Biochemist: What is the starting design, and how does it sit? I have a 94-residue minibinder against a sequence from the bacterial IS2 insertion element transposase InsAB' (KpLE2 phage-like element).

Target: MKQVTDALAVSRSNTYERSRSPRPRPERYSKAEDTFLLPLIVELLGGRQTYGYRRIQRLLNRQLVADGRTPVNHKRVYRIMRQNNLLLAWFTGSQPDKAHTGKVSTPQRNQRWCSDGFEIACDNGERVRVIFALDTCDREVMAYAATTGGYSADMAQSVMLACVEKRFGDVKTLQPVEWLSDNGSCYTARETITLAAALGIVSKFTPVRSPQSNGMAEALVKTFKRDYVFCNDRPDAETVMALLPCWFEDYNENAPHKALRMLSPREFIRSLQILECPV

Starting binder: MSEEELNELGEKLVKEMRKAQIQMAKDFIEKGVKSREAVNLIFLVHKLASVFKNAMKQADIEEKRNLIKAFSEVFERLAEKYEKVKERVLKALQ

Backbone model:
């Protein structure tokens, strides 16, 4: 009894329901309609990457009905999304950070910066290597460097210089700042340690037998990959390197942190400036 | 239109979408077009290109024609939306 349901749910343009379904519905799907729906589904997933197919189907049907088109059932939307790998954000939702060991926050900004490197694999076999540094109080990623080559002391030094410039406006800190990293050669190089000391940075290294001692940097890498890297296709290094600035800026401006009472790093920083002396 | 001509047109559309995504990222960095909407559009155009490219690999001639049309229409709409966002953000910086 489809006419009653159609009269309640569909526009007047669907008055031809008997002529629309004279044949049994084939098991194979209409290729023309699938090709039409696919980019609309992708468009709806923009900013809604955690939405499941039922919510996407509701949004899609609102748009289709507004355009005078027949709504589609959720099984069709599910199949299209599955066939095009659009369901990944659905089942991988948020994963809580399990690593509490070695995550050391500091009560004030610019007391400890932690740094680490990570790698992003591209579909074409290229690799992008990233070195970053974050403040253990406000969680801001202050600077990063990226390359298609190997990690280098120059990358680490560039990140150090950028952090000091960003936080102090000069080539020297106002007070000693700890720099926590693993024992990677880019961090332990004599030139890196010498530059750090000249900048006012106190180099600190994790114990060899306790690599998780840099737990806040490790947690950043895990969260960054989950929320940005794995949510985006990575066809080649040029594309990834173009996206990295946007990913880090969105992280700093918009990513809520439990440790910051669900503020983003930059929202937290702004809140501290407002709480300074009102006179 | 031959399948070869459709493949070439599809590759051109992918290149145009990737160029747009890279230009939006440059506007973000160099011109200060920094908003949640701008970031979402950068990611969306990127995803649109990736899904289109993969769909074309498995498509027959009729499907290729339909894919190019449908994805072109969505891409044009997103490009127009981006220009409005860019104009609004740049005016707010003045």
């Amino acid at each position: 009894m489809k006419q009653v349901t159609d009269a309640l749910a569909v526009s007047r343009s669907n008055t031809y329901e008997r002529s629309r379904s004279p044949r049994p519905r084939p098991e194979r799907y209409s290729k023309a309609e699938d090709t039409f729906l696919l980019p609309l589904i992708v468009e709806l997933l923009g900013g809604r990457q955690t939405y499941g197919y039922r919510r996407i189907q509701r949004l899609l049907n609102r748009q289709l009905v507004a355009d005078g088109r027949t709504p589609v059932n959720h099984k069709r939307v599910y199949r299209i999304m599955r066939q095009n790998n659009l369901l990944l954000a659905w089942f991988t939702g948020s994963q809580p950070d399990k690593a509490h060991t070695g995550k050391v926050s500091t009560p004030q900004r610019n007391q400890r910066w932690c740094s680490d490197g990570f790698e992003i694999a591209c579909d074409n076999g290229e690799r992008v290597r990233v070195i970053f540094a974050l403040d253990t109080c406000d969680r801001e990623v202050m600077a990063y460097a990226a390359t298609t080559g190997g990690y280098s002391a120059d990358m680490a030094q560039s990140v150090m210089l950028a952090c000091v410039e960003k936080r102090f406006g000069d080539v020297k800190t106002l007070q000693p700042v700890e720099w926590l990293s693993d024992n990677g050669s880019c961090y332990t190089a004599r030139e890196t340690i010498t530059l750090a000391a000249a900048l006012g940075i106190v180099s600190k290294f994790t114990p060899v037998r306790s690599p998780q001692s840099n737990g806040m940097a490790e947690a950043l890498v895990k969260t960054f990959k989950r929320d940005y890297v794995f949510c985006n296709d990575r066809p080649d290094a040029e594309t990834v390197m173009a996206l990295l600035p946007c990913w880090f800026e969105d992280y700093n401006e918009n990513a809520p942190h439990k440790a910051l009472r669900m503020l983003s790093p930059r929202e937290f920083i702004r809140s501290l400036q407002i709480l300074e002396c009102p006179v | 239109m031959s399948e070869e001509e459709l493949n070439e047109l599809g590759e051109k559309l992918v290149k145009e979408m990737r160029k747009a995504q890279i230009q939006m990222a440059k506007d973000f960095i160099e011109k200060g077009v920094k908003s949640r909407e701008a970031v979402n559009l950068i990611f969306l155009v990127h995803k649109l290109a990736s899904v289109f490219k993969n769909a074309m690999k498995q498509a027959d001639i009729e499907e290729k024609r339909n894919l190019i049309k449908a994805f072109s229409e969505v891409f044009e709409r997103l490009a127009e939306k981006y220009e409005k966002v860019k104009e609004r953000v740049l005016k707010a910086l003045q």

Structural biologist: All the structures and outcomes here are predictions, with no measured affinities behind them. The binder uses three helices. Helix 1 lies against the target's Leu243, Pro245 and Glu249. Helix 2 spans two stretches of the target, one around Val42 and the other from Tyr228 to Asn254. Helix 3 follows the target from Lys31 to Glu43.

Biochemist: Taking that as the current lead, what does the mutation A55E do?

Structural biologist: It is predicted to destabilize the complex severely. The binder's Ala55, in helix 2, only grazes the target's Leu38 and Asn84. The glutamate candidate cannot be placed reliably, so its contacts are unknown. A longer, charged side chain may be hard to accommodate beside a leucine, where it would shed water without gaining a countercharge.

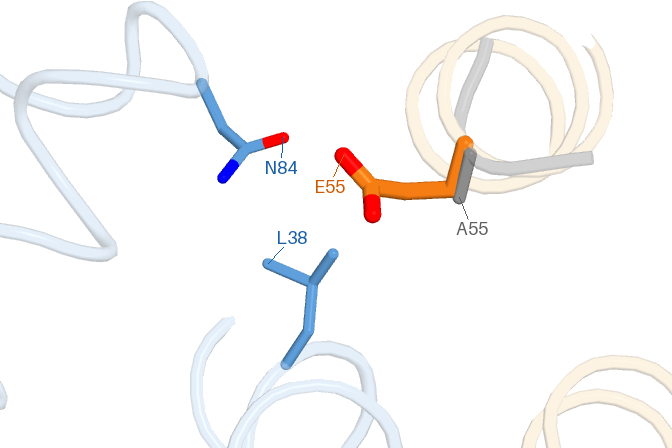
A55E near the target's Leu38 and Asn84, with the old side chain gray, the new one orange and target residues blue. The close-ups each come from a single predicted structure, whose polar contacts are dashed; only those that persist from model to model count as bonds in the text.

Biochemist: What about R77E, in helix 3?

Structural biologist: Predicted affinity is lower than for the current lead. The binder's Arg77 forms a salt bridge with the target's Glu43. No dependable pose emerges for the candidate, but reversing the charge would be expected to turn that attraction into repulsion.

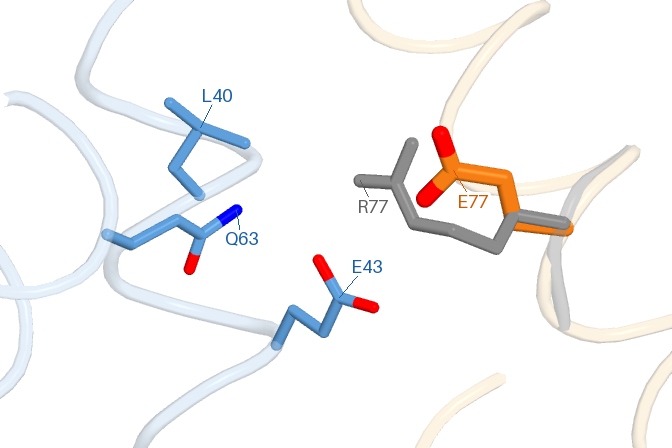
R77E laid onto the earlier design's pose, with the target's Leu40, Glu43 and Gln63.

Biochemist: And E63L, earlier in the same helix?

Structural biologist: That candidate is inferior by the score. The binder's Glu63 rests against the target's Lys31 and Thr35, while the leucine's placement is uncertain. Both neighbors are polar and one is positive, so glutamate plausibly suits them better than a hydrocarbon does, even without a salt bridge.

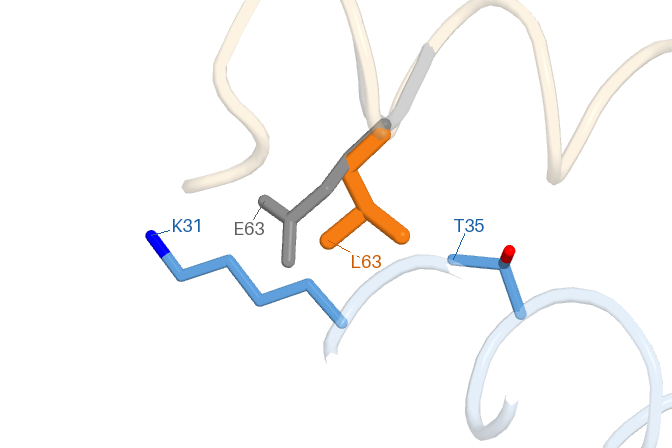
E63L superimposed on the earlier design's pose, beside the target's Lys31 and Thr35.

Biochemist: How does D60L fare?

Structural biologist: The calculation disfavors it. Asp60 sits in a binder loop and pairs with the target's Lys31 through a salt bridge. The candidate has no trustworthy docked arrangement, but leucine cannot supply that negative charge, which is the likely cost.

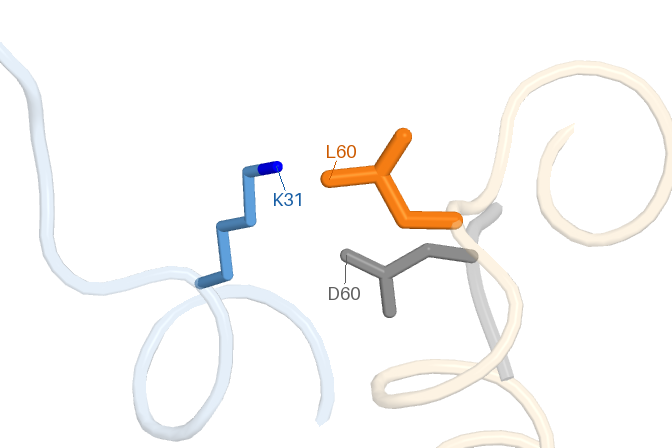
D60L placed on the earlier design's pose, with the target's Lys31.

Biochemist: What happens with L67I?

Structural biologist: It is predicted to destabilize the complex. Leu67, in the binder's helix 3, leans on the target's Thr35, and where isoleucine would sit is unresolved. The two are isomers, so I suspect shape: isoleucine branches closer to the backbone, which changes its reach and suits a helix somewhat less.

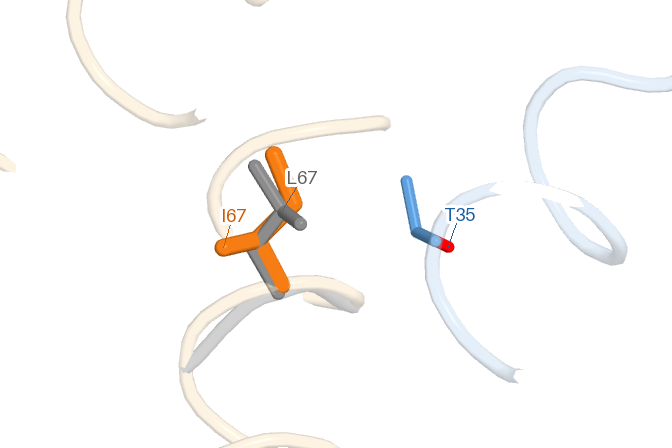
L67I overlaid on the earlier design's pose, next to the target's Thr35.

Biochemist: And V74I?

Structural biologist: By the score, it is inferior to the current lead. The binder's Val74, also in helix 3, fits against the target's Pro39 and Glu43. Isoleucine's extra carbon might crowd that spot, although the candidate's pose is too uncertain to show it.

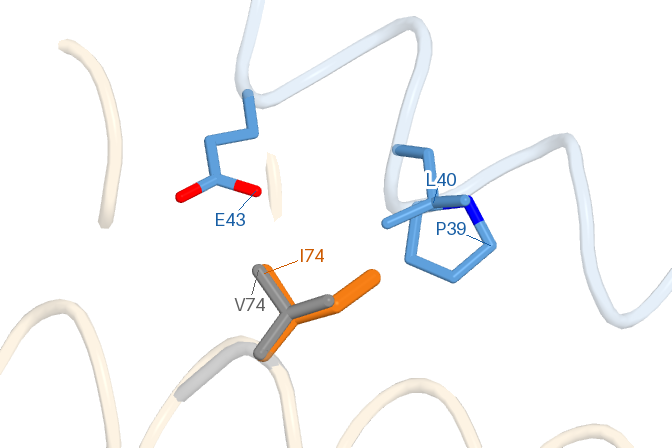
V74I laid onto the earlier design's pose, with the target's Pro39, Leu40 and Glu43.

Biochemist: Where does F71R rank?

Structural biologist: Its predicted affinity is far lower. Phe71, in the binder's helix 3, covers the target's Leu38 and Pro39, a nonpolar patch. With arginine there is no convincing pose. Presumably the mutation both removes the ring's packing and brings a charge to a surface that cannot compensate for it.

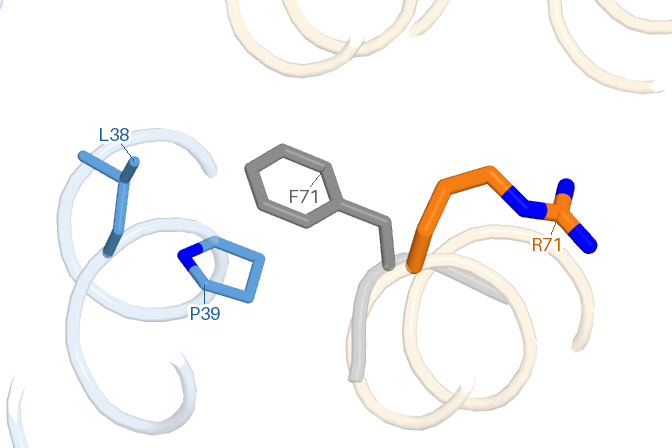
F71R superimposed on the earlier design's pose, with the target's Leu38 and Pro39.

Biochemist: What does I29E do, over in helix 1?

Structural biologist: The calculation favors it, and this candidate becomes the current lead. Isoleucine and glutamate both touch the target's Pro245. Elsewhere, the binder's Ala25 gains contact with the target's Ala242, and its Phe28 with Pro245, while its Val39 leaves the target's Asp250. Glu29 makes no salt bridge to the target, so its own contacts don't explain the gain. Helix 1 may simply settle more closely.

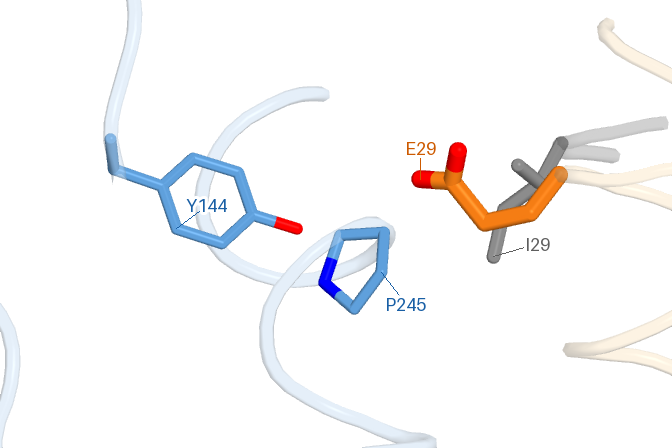
I29E with the target's Tyr144 and Pro245.

Biochemist: With I29E carried forward, what about V51W?

Structural biologist: It is strongly disfavored by the calculation. The binder's Val51, in helix 2, nestles against the target's Leu38 and Val42. The tryptophan candidate cannot be positioned with confidence. Both residues are hydrophobic, so the probable trouble is bulk, with the indole holding the helices apart.

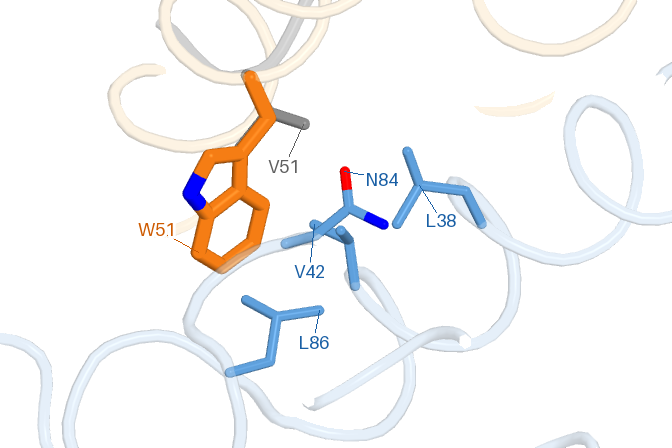
V51W with the target's Leu38, Val42, Asn84 and Leu86.

Biochemist: How does L44Y compare?

Structural biologist: Predicted affinity is lower than for the current lead. There, Leu44 in the binder's helix 2 contacts the target's Val42 and Glu43. Tyrosine keeps both and also reaches Gly46. However, the binder's Ser50 loses its hydrogen bond to the target's Asp233, and its Ala70 and Leu78 lose contact with the target's Pro39 and Glu43, respectively. Fitting the ring may displace other parts of the interface.

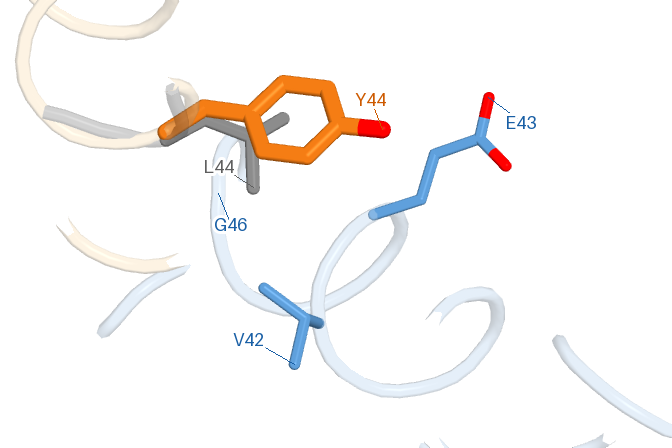
L44Y with the target's Val42, Glu43 and Gly46, the old binder laid onto the new pose.

Biochemist: And F71M?

Structural biologist: This candidate is inferior by the score. Methionine meets the target's Leu38 and Pro39 just as phenylalanine does, but a salt bridge that the current lead makes from its Arg18 to the target's Asp233 disappears. Taken with the arginine result, this suggests that the patch prefers a nonpolar partner, and a broad, rigid ring over a flexible chain.

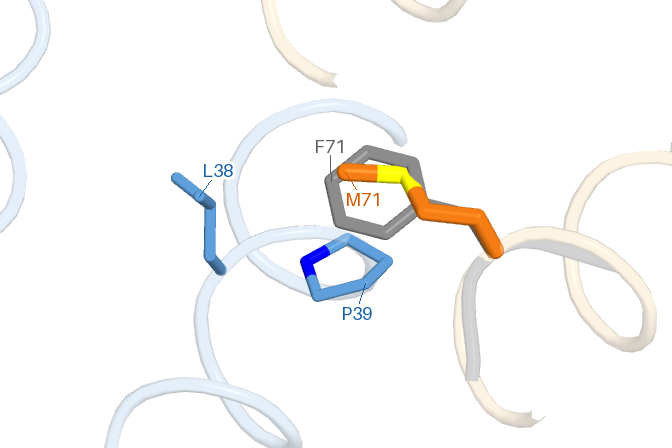
F71M beside the target's Leu38 and Pro39, with the old binder aligned to the new pose.

Biochemist: What comes of A70G?

Structural biologist: Predicted affinity is essentially unchanged, and the current lead stays. The binder's Ala70, in helix 3, rests on the target's Pro39, which glycine only brushes. The binder's Lys47, Leu48 and Leu78 also lose their respective contacts with the target's Val42, Pro39 and Glu43. The methyl group seems to matter little, and lost contacts alone don't always tell you the outcome.

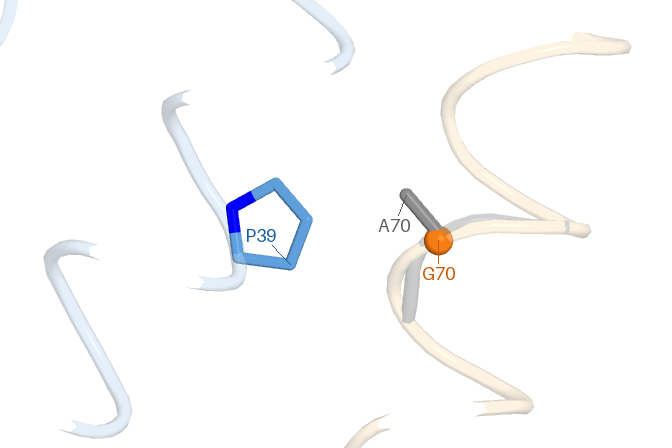
A70G at the target's Pro39, with the old binder overlaid on the new pose.

Biochemist: What about A25S?

Structural biologist: It is predicted to stabilize the complex, making I29E+A25S the current lead. Ala25, in the binder's helix 1, touches the target's Ala242. Serine preserves that contact and adds a hydrogen bond to the Ala242 backbone. The binder's Phe43 also picks up the target's Gly47, while its Ser50 gives up the hydrogen bond to Asp233. The likely benefit is a hydroxyl that finds a partner while adding very little volume.

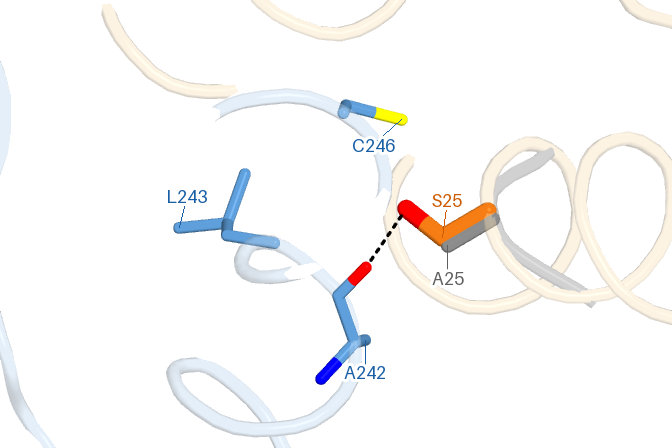
A25S with the target's Ala242, Leu243 and Cys246, the old binder laid onto the new pose.

Biochemist: On that background, how does L44T do?

Structural biologist: It is superior by the score and is kept. In the preceding lead, the binder's Leu44 lies against the target's Val42, Glu43 and Gly46. Threonine retains only the Gly46 contact, but hydrogen-bonds to that residue's backbone. The binder's Ile22 gains contact with the target's Thr239, while its Arg36 comes near the target's Arg48, a possible repulsion. Glycine leaves its backbone accessible, which may explain why a short polar residue does better here than leucine or tyrosine.

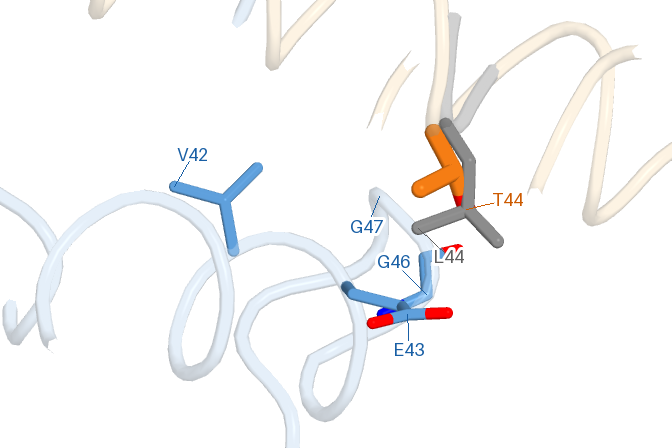
L44T with the target's Val42, Glu43, Gly46 and Gly47.

Biochemist: Which design is best overall?

Structural biologist: The one carrying I29E+A25S+L44T. Its predicted affinity is far higher than the starting design's, and its interface is modelled with confidence.

Final binder: MSEEELNELGEKLVKEMRKAQIQMSKDFEEKGVKSREAVNLIFTVHKLASVFKNAMKQADIEEKRNLIKAFSEVFERLAEKYEKVKERVLKALQ

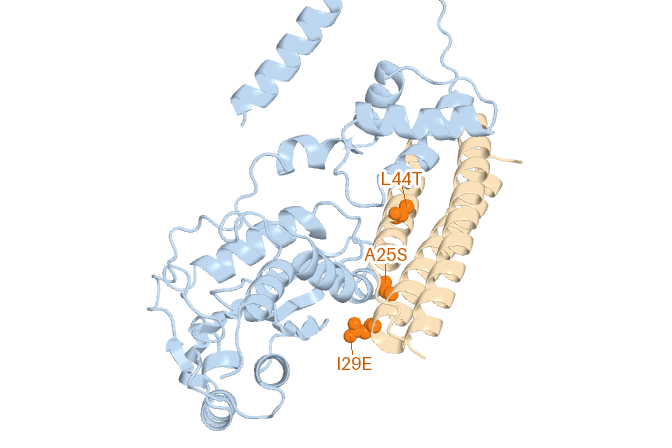
The whole final complex, with the target pale blue, the binder pale orange and the side chains that differ from the start as orange spheres.

Biochemist: So what does this target want from a binder?

Structural biologist: The predictions favor closely fitted nonpolar side chains over the target's Thr35, Leu38, Pro39 and Val42. On the binder, that means an aromatic ring at 71, valines at 51 and 74, and leucine at 67. Complementary charges flank this patch, with the binder's Asp60 and Glu63 near the target's Lys31, and its Arg77 opposite the target's Glu43.

They also favor small hydroxyl residues, the binder's Ser25 and Thr44, where the target offers backbone at Ala242 and Gly46, and glutamate over isoleucine at binder position 29. The binder's Phe28, Phe43, His46 and Lys47 make broad contacts too, though no candidate tests them, and position 70 tolerates alanine or glycine.

The predictions argue most strongly against glutamate at 55, arginine at 71 and tryptophan at 51, all of which would bring charge or bulk toward the target's Leu38. They also discourage tyrosine at 44 and removing or reversing the flanking charges.